Interviewer: The target is a hydrogenase maturation protease from Chloroflexota: MPREASSREKESRPSILIVGMGNTLMSDEGVGVHIVEAMRDRNLPENVELLDGGTASADLLDSLGHRDKVIILDAVKGGNEPGTLYRFSRDDVALQSQKLLSLHQVSLLETLAMADLLGCLPRQIVIFGIEPRKVDWGLELSPEVAGVVPRVIELVLGECQ

The starting design is a 93-residue minibinder: MSDDDIITAKEFLEQFLKKNPDAEVFHLNNGIYVAISKDGDLLYGYSDDPPESDVDLTEEDFVKLFKLIKEVVENPSEEAFEALRRFLRSKRR

A model of the two together, with the target as the first chain:
């Protein structure tokens, strides 16, 4: 089947992209992908596209083009209690986004910097982060992280209006 | 909507600086900033309304910066933080 995120499809591309990042084999590190998969069962506005971004931040560059808004979902180790939520965007005064020390998030910021140089950076970028409890081998989210998934979905949907 | 417990980027930076009052902050061209604490802790981020940059990096310099940040994240050590700090200081105006 052809890929939907090709740059050749720019004239009809959905204006909002929601990307789940992380490794679903490492328990809570996969929370971003788990949220995107849970959202596939929802009635979404026609201008919203969901993407399983995994840990391949560099491949994300092709998907960012010609979007009004990109929402990124990922685990964020901020030193707070598991399940704590983070929202990074320019709407919060002088700070657009920042990340704690996570390797795929460093690669994500590198990718966003490259998109800026190429003139294809989305006008709005929002990152929702979820504090993990467990980042060892495992296919399931911890109870604390799983418990906030419905709330994150509602926050993300609020960003799409 | 009850969003009082959601941590914003501003609050995240403020919490870091409160815990690390002597942190060295570098404002790069293109809105990136890096904060490095005396005790070997790191925060980096992006601002769309940054203060005037005090570190101007070329494209090649940004590649090296991200390699140094990845090393700090993957294999934290005094040597890794010193290398990152030395690199940024060498590019400061």
């Amino acid at each position: 089947m052809p890929r939907e995120a090709s740059s050749r499809e720019k004239e009809s591309r959905p204006s909002i992209l929601i990307v789940g990042m992380g490794n679903t084999l490492m328990s809570d590190e996969g929370v971003g992908v788990h949220i995107v998969e849970a959202m596939r069962d929802r009635n979404l506005p026609e201008n919203v596209e969901l993407l399983d971004g995994g840990t391949a931040s560099a491949d994300l560059l092709d998907s960012l083009g010609h979007r009004d808004k990109v929402i990124i979902l990922d685990a964020v180790k901020g030193g707070n209690e598991p399940g704590t939520l983070y929202r990074f965007s320019r709407d919060d005064v002088a700070l657009q986004s920042q990340k704690l020390l996570s390797l795929h998030q460093v690669s994500l910021l590198e990718t966003l910097a490259m998109a800026d140089l190429l003139g294809c950076l989305p006008r709005q970028i929002v990152i929702f982060g979820i504090e993990p409890r467990k980042v060892d081998w495992g296919l399931e989210l911890s109870p604390e992280v799983a418990g906030v998934v419905p709330r994150v979905i509602e926050l993300v949907l609020g960003e799409c209006q | 909507m009850s969003d009082d417990d959601i941590i914003t980027a501003k609050e995240f930076l403020e919490q870091f600086l409160k815990k690390n009052p002597d942190a060295e902050v570098f404002h790069l061209n293109n809105g990136i900033y890096v904060a490095i604490s005396k005790d070997g802790d790191l925060l980096y981020g992006y601002s769309d309304d940054p203060p005037e940059s005090d570190v101007d990096l070329t494209e090649e310099d940004f590649v090296k910066l991200f390699k140094l940040i990845k090393e700090v994240v993957e294999n934290p050590s005094e040597e890794a933080f010193e290398a990152l700090r030395r690199f940024l200081r060498s590019k400061r105006r």

Where do they meet?

Designer: The binder's N-terminal loop pairs with the target strand at Leu85 and Arg87, its third strand runs along target Ser97 and Lys99, and its second helix covers target Leu103, Val106, Leu109 and Glu110. All structures and effects here come from computer predictions of the interface, not measurements. Each mutant is compared with the current lead, initially the starting design.

Interviewer: Take binder tyrosine 44 to lysine and lysine 70 to leucine. Tyr44 pairs with target Lys99 and rests on Val106 and Leu109; Lys70 touches target Leu103 and Val106 and forms a salt bridge with Glu110. Better, worse or a tie?

Designer: Far worse, with no reliable complex predicted. Putting charge against hydrophobic residues or losing the salt bridge could each contribute.

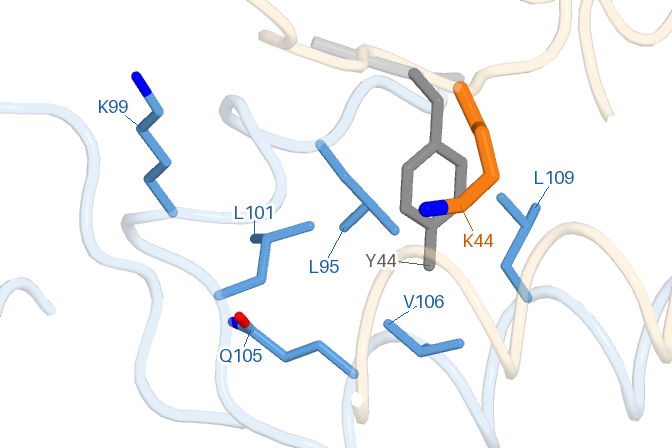
Tyrosine 44 to lysine near target Val106 and Leu109, with the old side chain gray, the new orange and target residues blue. Dashes in these pictures mark polar contacts in a single prediction; the description keeps to bonds found in a majority of the models.

Interviewer: Next, isoleucine 6 to tyrosine and valine 73 to phenylalanine. Ile6 contacts target Leu85, Tyr86, Arg87 and Leu155; Val73 contacts target Ser102 and Leu103. Should I prioritize this mutant?

Designer: No, predicted binding falls. Tyr6 loses Leu155, Phe73 shifts toward target Leu95 and Leu100, and binder Tyr44 and Ile69 leave Val106. The larger rings may disturb the fit.

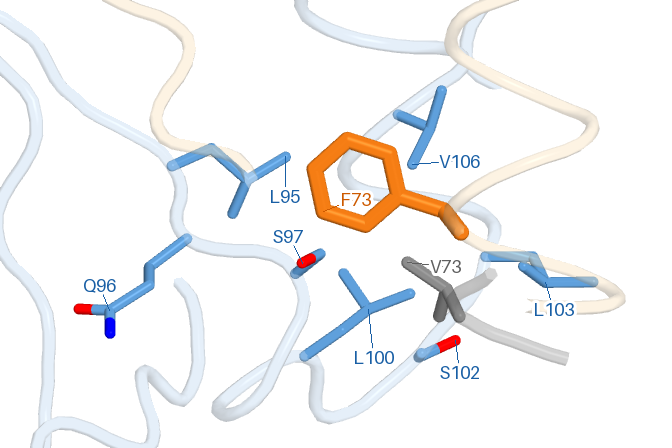
Valine 73 to phenylalanine, with target Leu95, Leu100 and Leu103.

Interviewer: Evaluate aspartate 41 to asparagine with tyrosine 46 to leucine. Asp41 has no consistent contact, and Tyr46 pairs its backbone with target Ser97.

Designer: Predicted affinity increases, making this the current lead. Leu46 pairs with target Val93 instead and packs against Leu112, while Asn41 grazes Gln98. The strands apparently realign, perhaps because leucine suits that hydrophobic spot, though neither substitution is isolated.

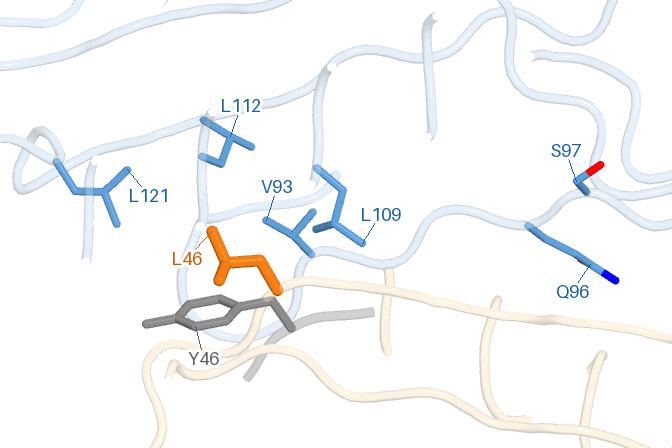
Tyrosine 46 to leucine, with target Val93, Ser97 and Leu112.

Interviewer: Now phenylalanine 12 to arginine, serine 47 to threonine and phenylalanine 62 to methionine. Phe12 nestles among target Val76, Tyr86, Phe88 and their neighbors, Ser47 hydrogen-bonds to target Asp91's backbone, and Phe62 has no regular partner. Could the hold tighten?

Designer: No, a far looser hold is predicted, without a trustworthy binding arrangement. I suspect the charge introduced into Phe12's largely hydrophobic pocket, but three residues change together.

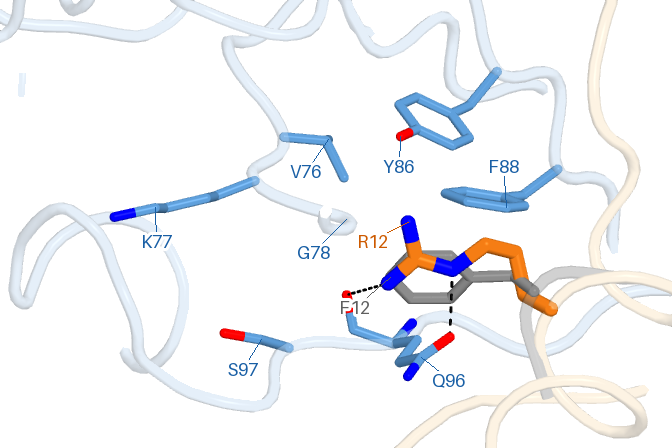
Phenylalanine 12 to arginine, with target Val76, Tyr86 and Phe88.

Interviewer: Binder Val73 and Glu74 both touch target Leu103. Might valine 73 to arginine with glutamate 74 to aspartate bind more poorly?

Designer: Yes, poorer binding is expected. Arg73 moves to target Val106, and the shorter Asp74 has no lasting contact. Uncovering hydrophobic Leu103 is a plausible cost.

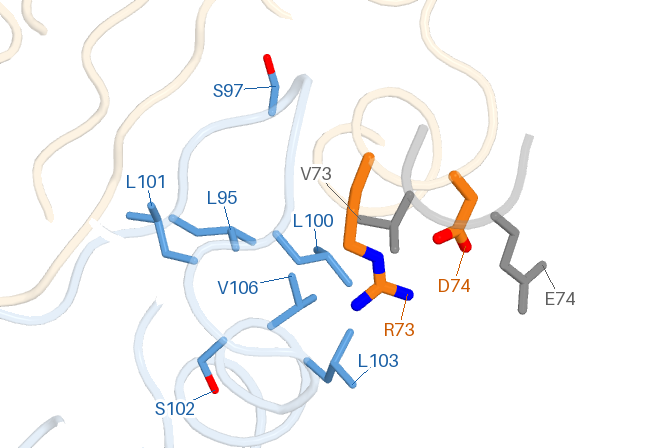
Valine 73 to arginine and glutamate 74 to aspartate, with target Leu103 and Val106.

Interviewer: Consider lysine 10 to arginine with lysine 70 to leucine. Lys10 brushes target Asp92; Lys70 meets target Val106 and Glu110. Is binding compromised?

Designer: Yes, in the prediction. Arg10 finds no stable partner, and Leu70 keeps Val106 but cannot form the salt bridge, a likely cost. Binder Leu42 also loses its backbone pairing with target Ser97.

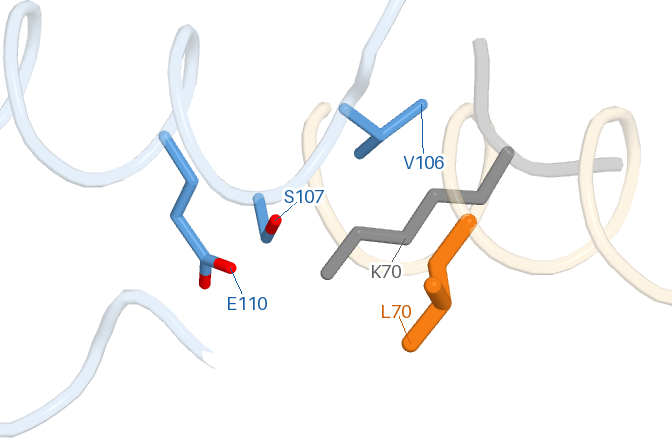
Lysine 70 to leucine, with target Val106 and Glu110.

Interviewer: How would you tag alanine 9 to aspartate, leucine 46 to proline and phenylalanine 81 to methionine? Ala9 sits against target Phe88, Asp92 and Val93, Leu46 meets target Val93 and Leu112, and Phe81 makes no steady contact.

Designer: Far worse; the prediction settles on no credible complex. Proline lacks the backbone hydrogen used in strand pairing, and Asp9 would bring negative charge beside target Asp92. Either could be responsible.

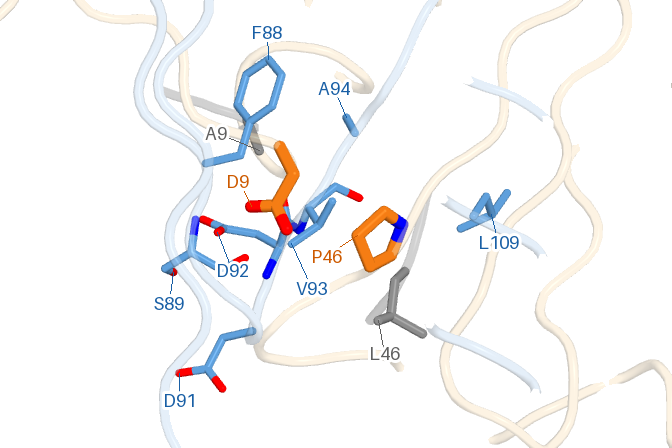
Leucine 46 to proline and alanine 9 to aspartate, laid onto the earlier design's pose, with target Phe88, Asp92 and Val93.

Interviewer: Then aspartate 48 to arginine with alanine 80 to serine. Asp48 pairs with target Arg90's backbone and lies near the like-charged Asp91; Ala80 has no regular contact. Worth prioritizing?

Designer: Yes, predicted binding rises, and it becomes the current lead. Arg48 pairs with Asp91's backbone, binder Lys70 regains target Leu103, and Ser80 remains without a partner. Relieving repulsion from Asp91 may help, although Arg48 now neighbors positive Arg90.

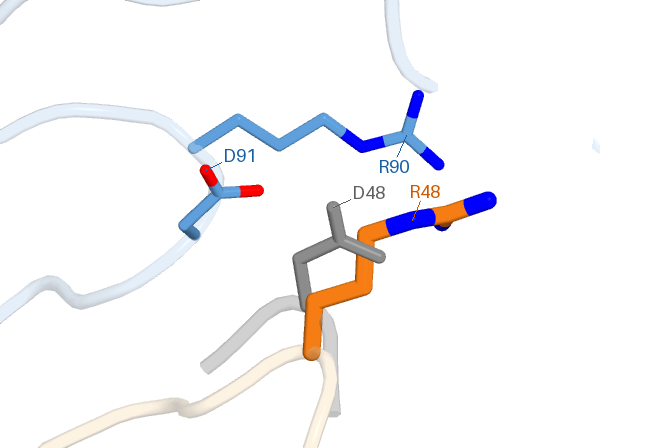
Aspartate 48 to arginine, with target Arg90 and Asp91.

Interviewer: What do isoleucine 7 to leucine and leucine 46 to tyrosine do to affinity? Ile7 packs against target Thr84 and Tyr86 and pairs with Leu85 and Arg87; Leu46 pairs with target Val93.

Designer: Predicted affinity decreases. Leu7 keeps those contacts, Tyr46 retains its pairing and adds target Asp91, and binder Arg48 gains a salt bridge there. The contacts don't explain the decline.

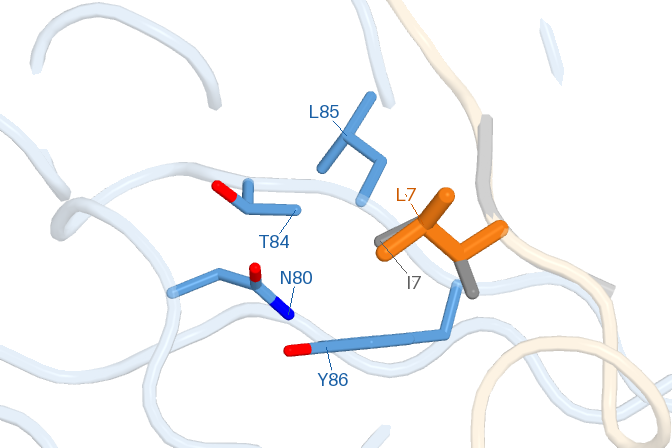
Isoleucine 7 to leucine, with target Thr84, Leu85 and Tyr86.

Interviewer: Could lysine 19 to arginine with tyrosine 44 to alanine tighten the hold? Lys19 skims target Gly78 and Gly79; Tyr44 now pairs with target Leu95 and covers Val106 and Leu109.

Designer: Yes, a tighter hold is predicted, so both carry forward. Arg19 hydrogen-bonds to both glycine backbones and target Asn80. Ala44 keeps only its pairing, while binder Phe66 gains Val106 and Leu46 regains Leu112. Removing the ring may let those neighbors settle closer, but the credit could lie with either substitution.

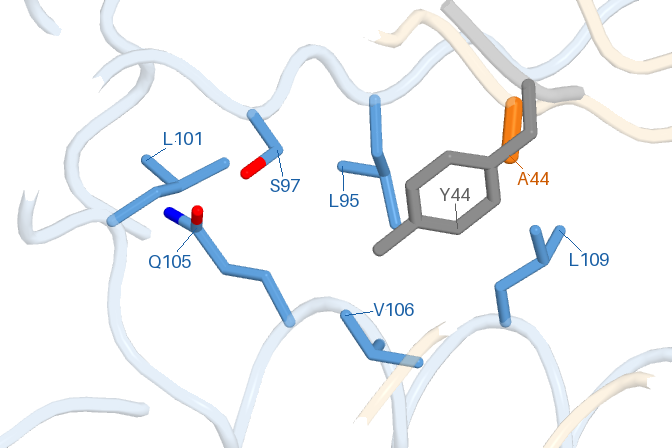
Tyrosine 44 to alanine, with target Leu95, Val106 and Leu109.

Interviewer: Next are serine 47 to threonine and phenylalanine 66 to leucine. Ser47 hydrogen-bonds to target Asp91 and Asp92; Phe66 spans target Val106, Leu109 and Glu110. Would you expect poorer binding?

Designer: Yes, it is predicted to be poorer. Thr47 preserves the hydrogen bonds, but Leu66 reaches only Glu110. Leucine is probably too small to cover the hydrophobic patch.

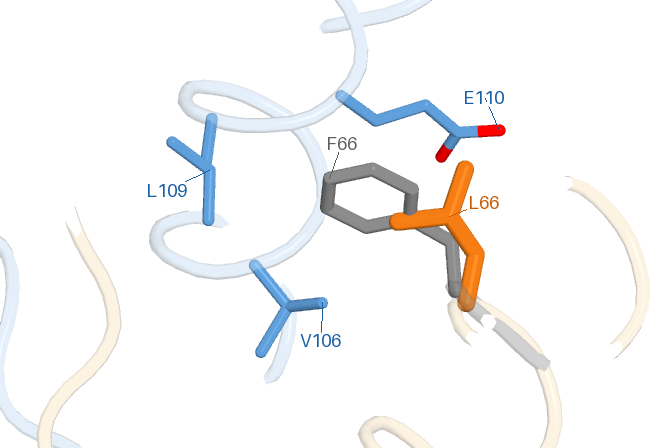
Phenylalanine 66 to leucine, with target Val106, Leu109 and Glu110.

Interviewer: Tell me if phenylalanine 16 to glutamine with arginine 48 to threonine compromises binding. Phe16 leans on target Gln96; Arg48 contacts target Arg90 and Asp91 and now forms a salt bridge with Asp116.

Designer: Modelled binding is compromised. Gln16 hydrogen-bonds to target Gly78 and Gln98, and Thr48 to Arg90's backbone. These apparently cannot offset losing the Asp91 pairing, the Asp116 bridge and another between binder Asp3 and target Arg151.

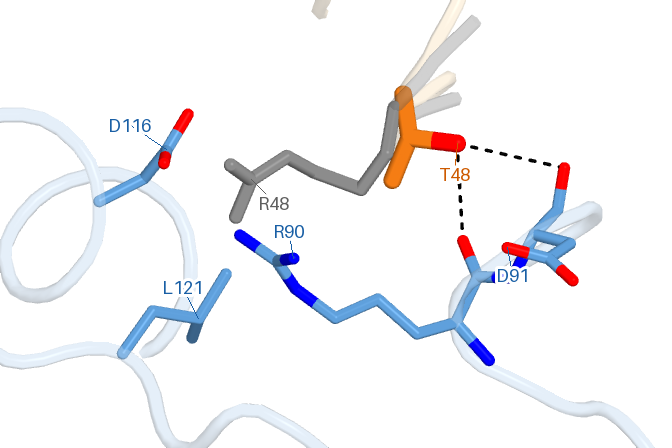
Arginine 48 to threonine, with target Arg90, Asp91 and Asp116.

Interviewer: And glutamine 15 to tyrosine with arginine 48 to tyrosine? Gln15 hydrogen-bonds to target Asn80, and Arg48 has those same partners. Better, worse or tied?

Designer: Worse, by prediction. Tyr15 hardly reaches Asn80, and Tyr48 lies against target Arg90 and Leu121, leaving Asp91 and Asp116. Both neutral replacements at 48 give up these acidic partners, suggesting arginine suits them, though each comes with another substitution.

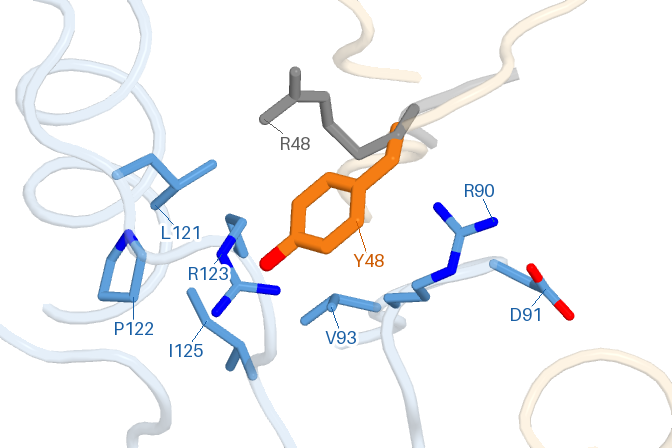
Arginine 48 to tyrosine, with target Arg90, Asp91 and Leu121.

Interviewer: Should I prioritize leucine 13 to arginine, asparagine 30 to threonine and isoleucine 69 to leucine? Leu13 has no consistent partner, Asn30 grazes target Asp116, and Ile69 packs against target Val106.

Designer: Yes, predicted binding rises, and this is now the current lead. Arg13 forms a salt bridge with target Asp92, while Thr30 and Leu69 make only glancing contacts. Binder Met1 and Ser2 also engage target Arg151, and Tyr33 hydrogen-bonds to Val93's backbone. The new charge pair is a plausible, unisolated contributor.

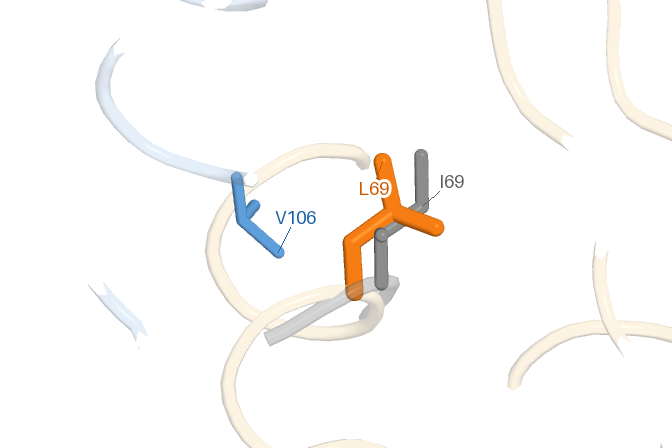
Isoleucine 69 to leucine, with target Val106.

Interviewer: Evaluate alanine 9 to glutamine with phenylalanine 66 to glutamate. Ala9 abuts target Phe88 and Asp92; Phe66 covers target Val106, Leu109 and Glu110.

Designer: Predicted affinity drops sharply. Gln9 keeps Phe88 and hydrogen-bonds to target Ser89's backbone, but leaves Asp92. Glu66 abandons the hydrophobic pair and sits beside negative Glu110, so lost packing and repulsion probably compound.

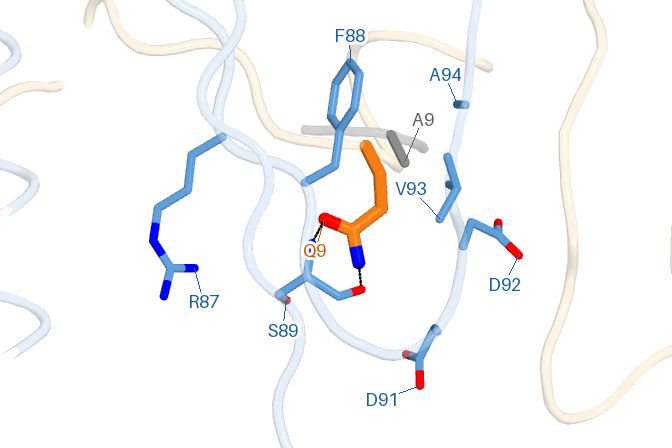
Alanine 9 to glutamine, with target Phe88, Ser89 and Asp92.

Interviewer: Could arginine 19 to histidine with aspartate 49 to asparagine give a tighter hold? Arg19 hydrogen-bonds to target Gly78, Gly79 and Asn80; Asp49 brushes target Asp91.

Designer: No, the predicted hold stays similar, and the current lead stands. His19 loses those bonds, Asn49 still brushes Asp91, and binder Arg48 gains packing against target Asp116. Either Arg19's bonds matter little, or removing a negative charge near Asp91 compensates.

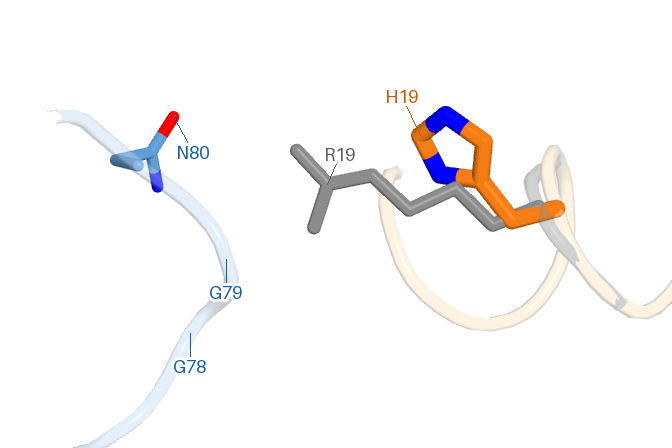
Arginine 19 to histidine, with target Gly78, Gly79 and Asn80.

Interviewer: Which design is best overall?

Designer: The current lead, with a confidently modelled interface and far better predicted binding than the start. It carries Arg13, Arg19, Thr30, Asn41, Ala44, Leu46, Arg48, Leu69 and Ser80: MSDDDIITAKEFREQFLKRNPDAEVFHLNTGIYVAISKDGNLLAGLSRDPPESDVDLTEEDFVKLFKLLKEVVENPSEESFEALRRFLRSKRR

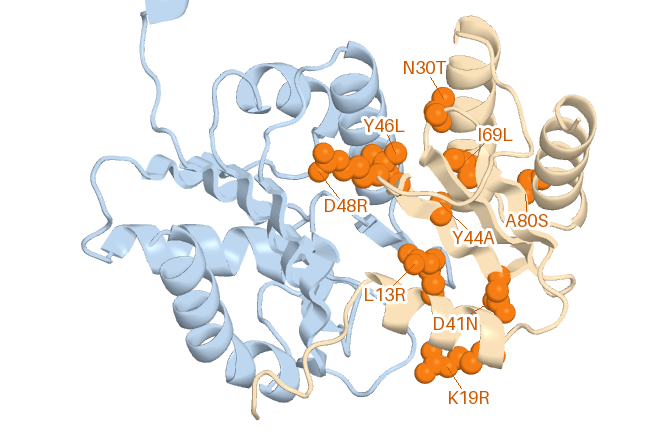
The final complex, target pale blue and binder pale orange, with side chains that differ from the start as orange spheres.

Interviewer: What does this target want from a binder?

Designer: The predictions favor backbone pairing on two fronts: binder Ile7 with target Leu85 and Arg87, and binder positions 42, 44, 46 and 48 with target Ser97, Leu95, Val93 and Asp91. Alanine suffices at 44, and leucine suits 46.

They favor hydrophobic cover, with binder Ile6 reaching target Leu155, Phe12 beside Tyr86 and Phe88, Phe66 over Val106 and Leu109, and Val73 against Leu103. Position 9 does best kept small. Positive residues suit the target's acidic ones: binder Arg13 at Asp92, Arg48 near Asp91 and Lys70 at Glu110.

They disfavor proline in the pairing strand, charge at binder positions 9, 12, 44, 66 or 73, and larger rings at 6 and 73. Since every mutant combines substitutions, each single-position preference remains an inference.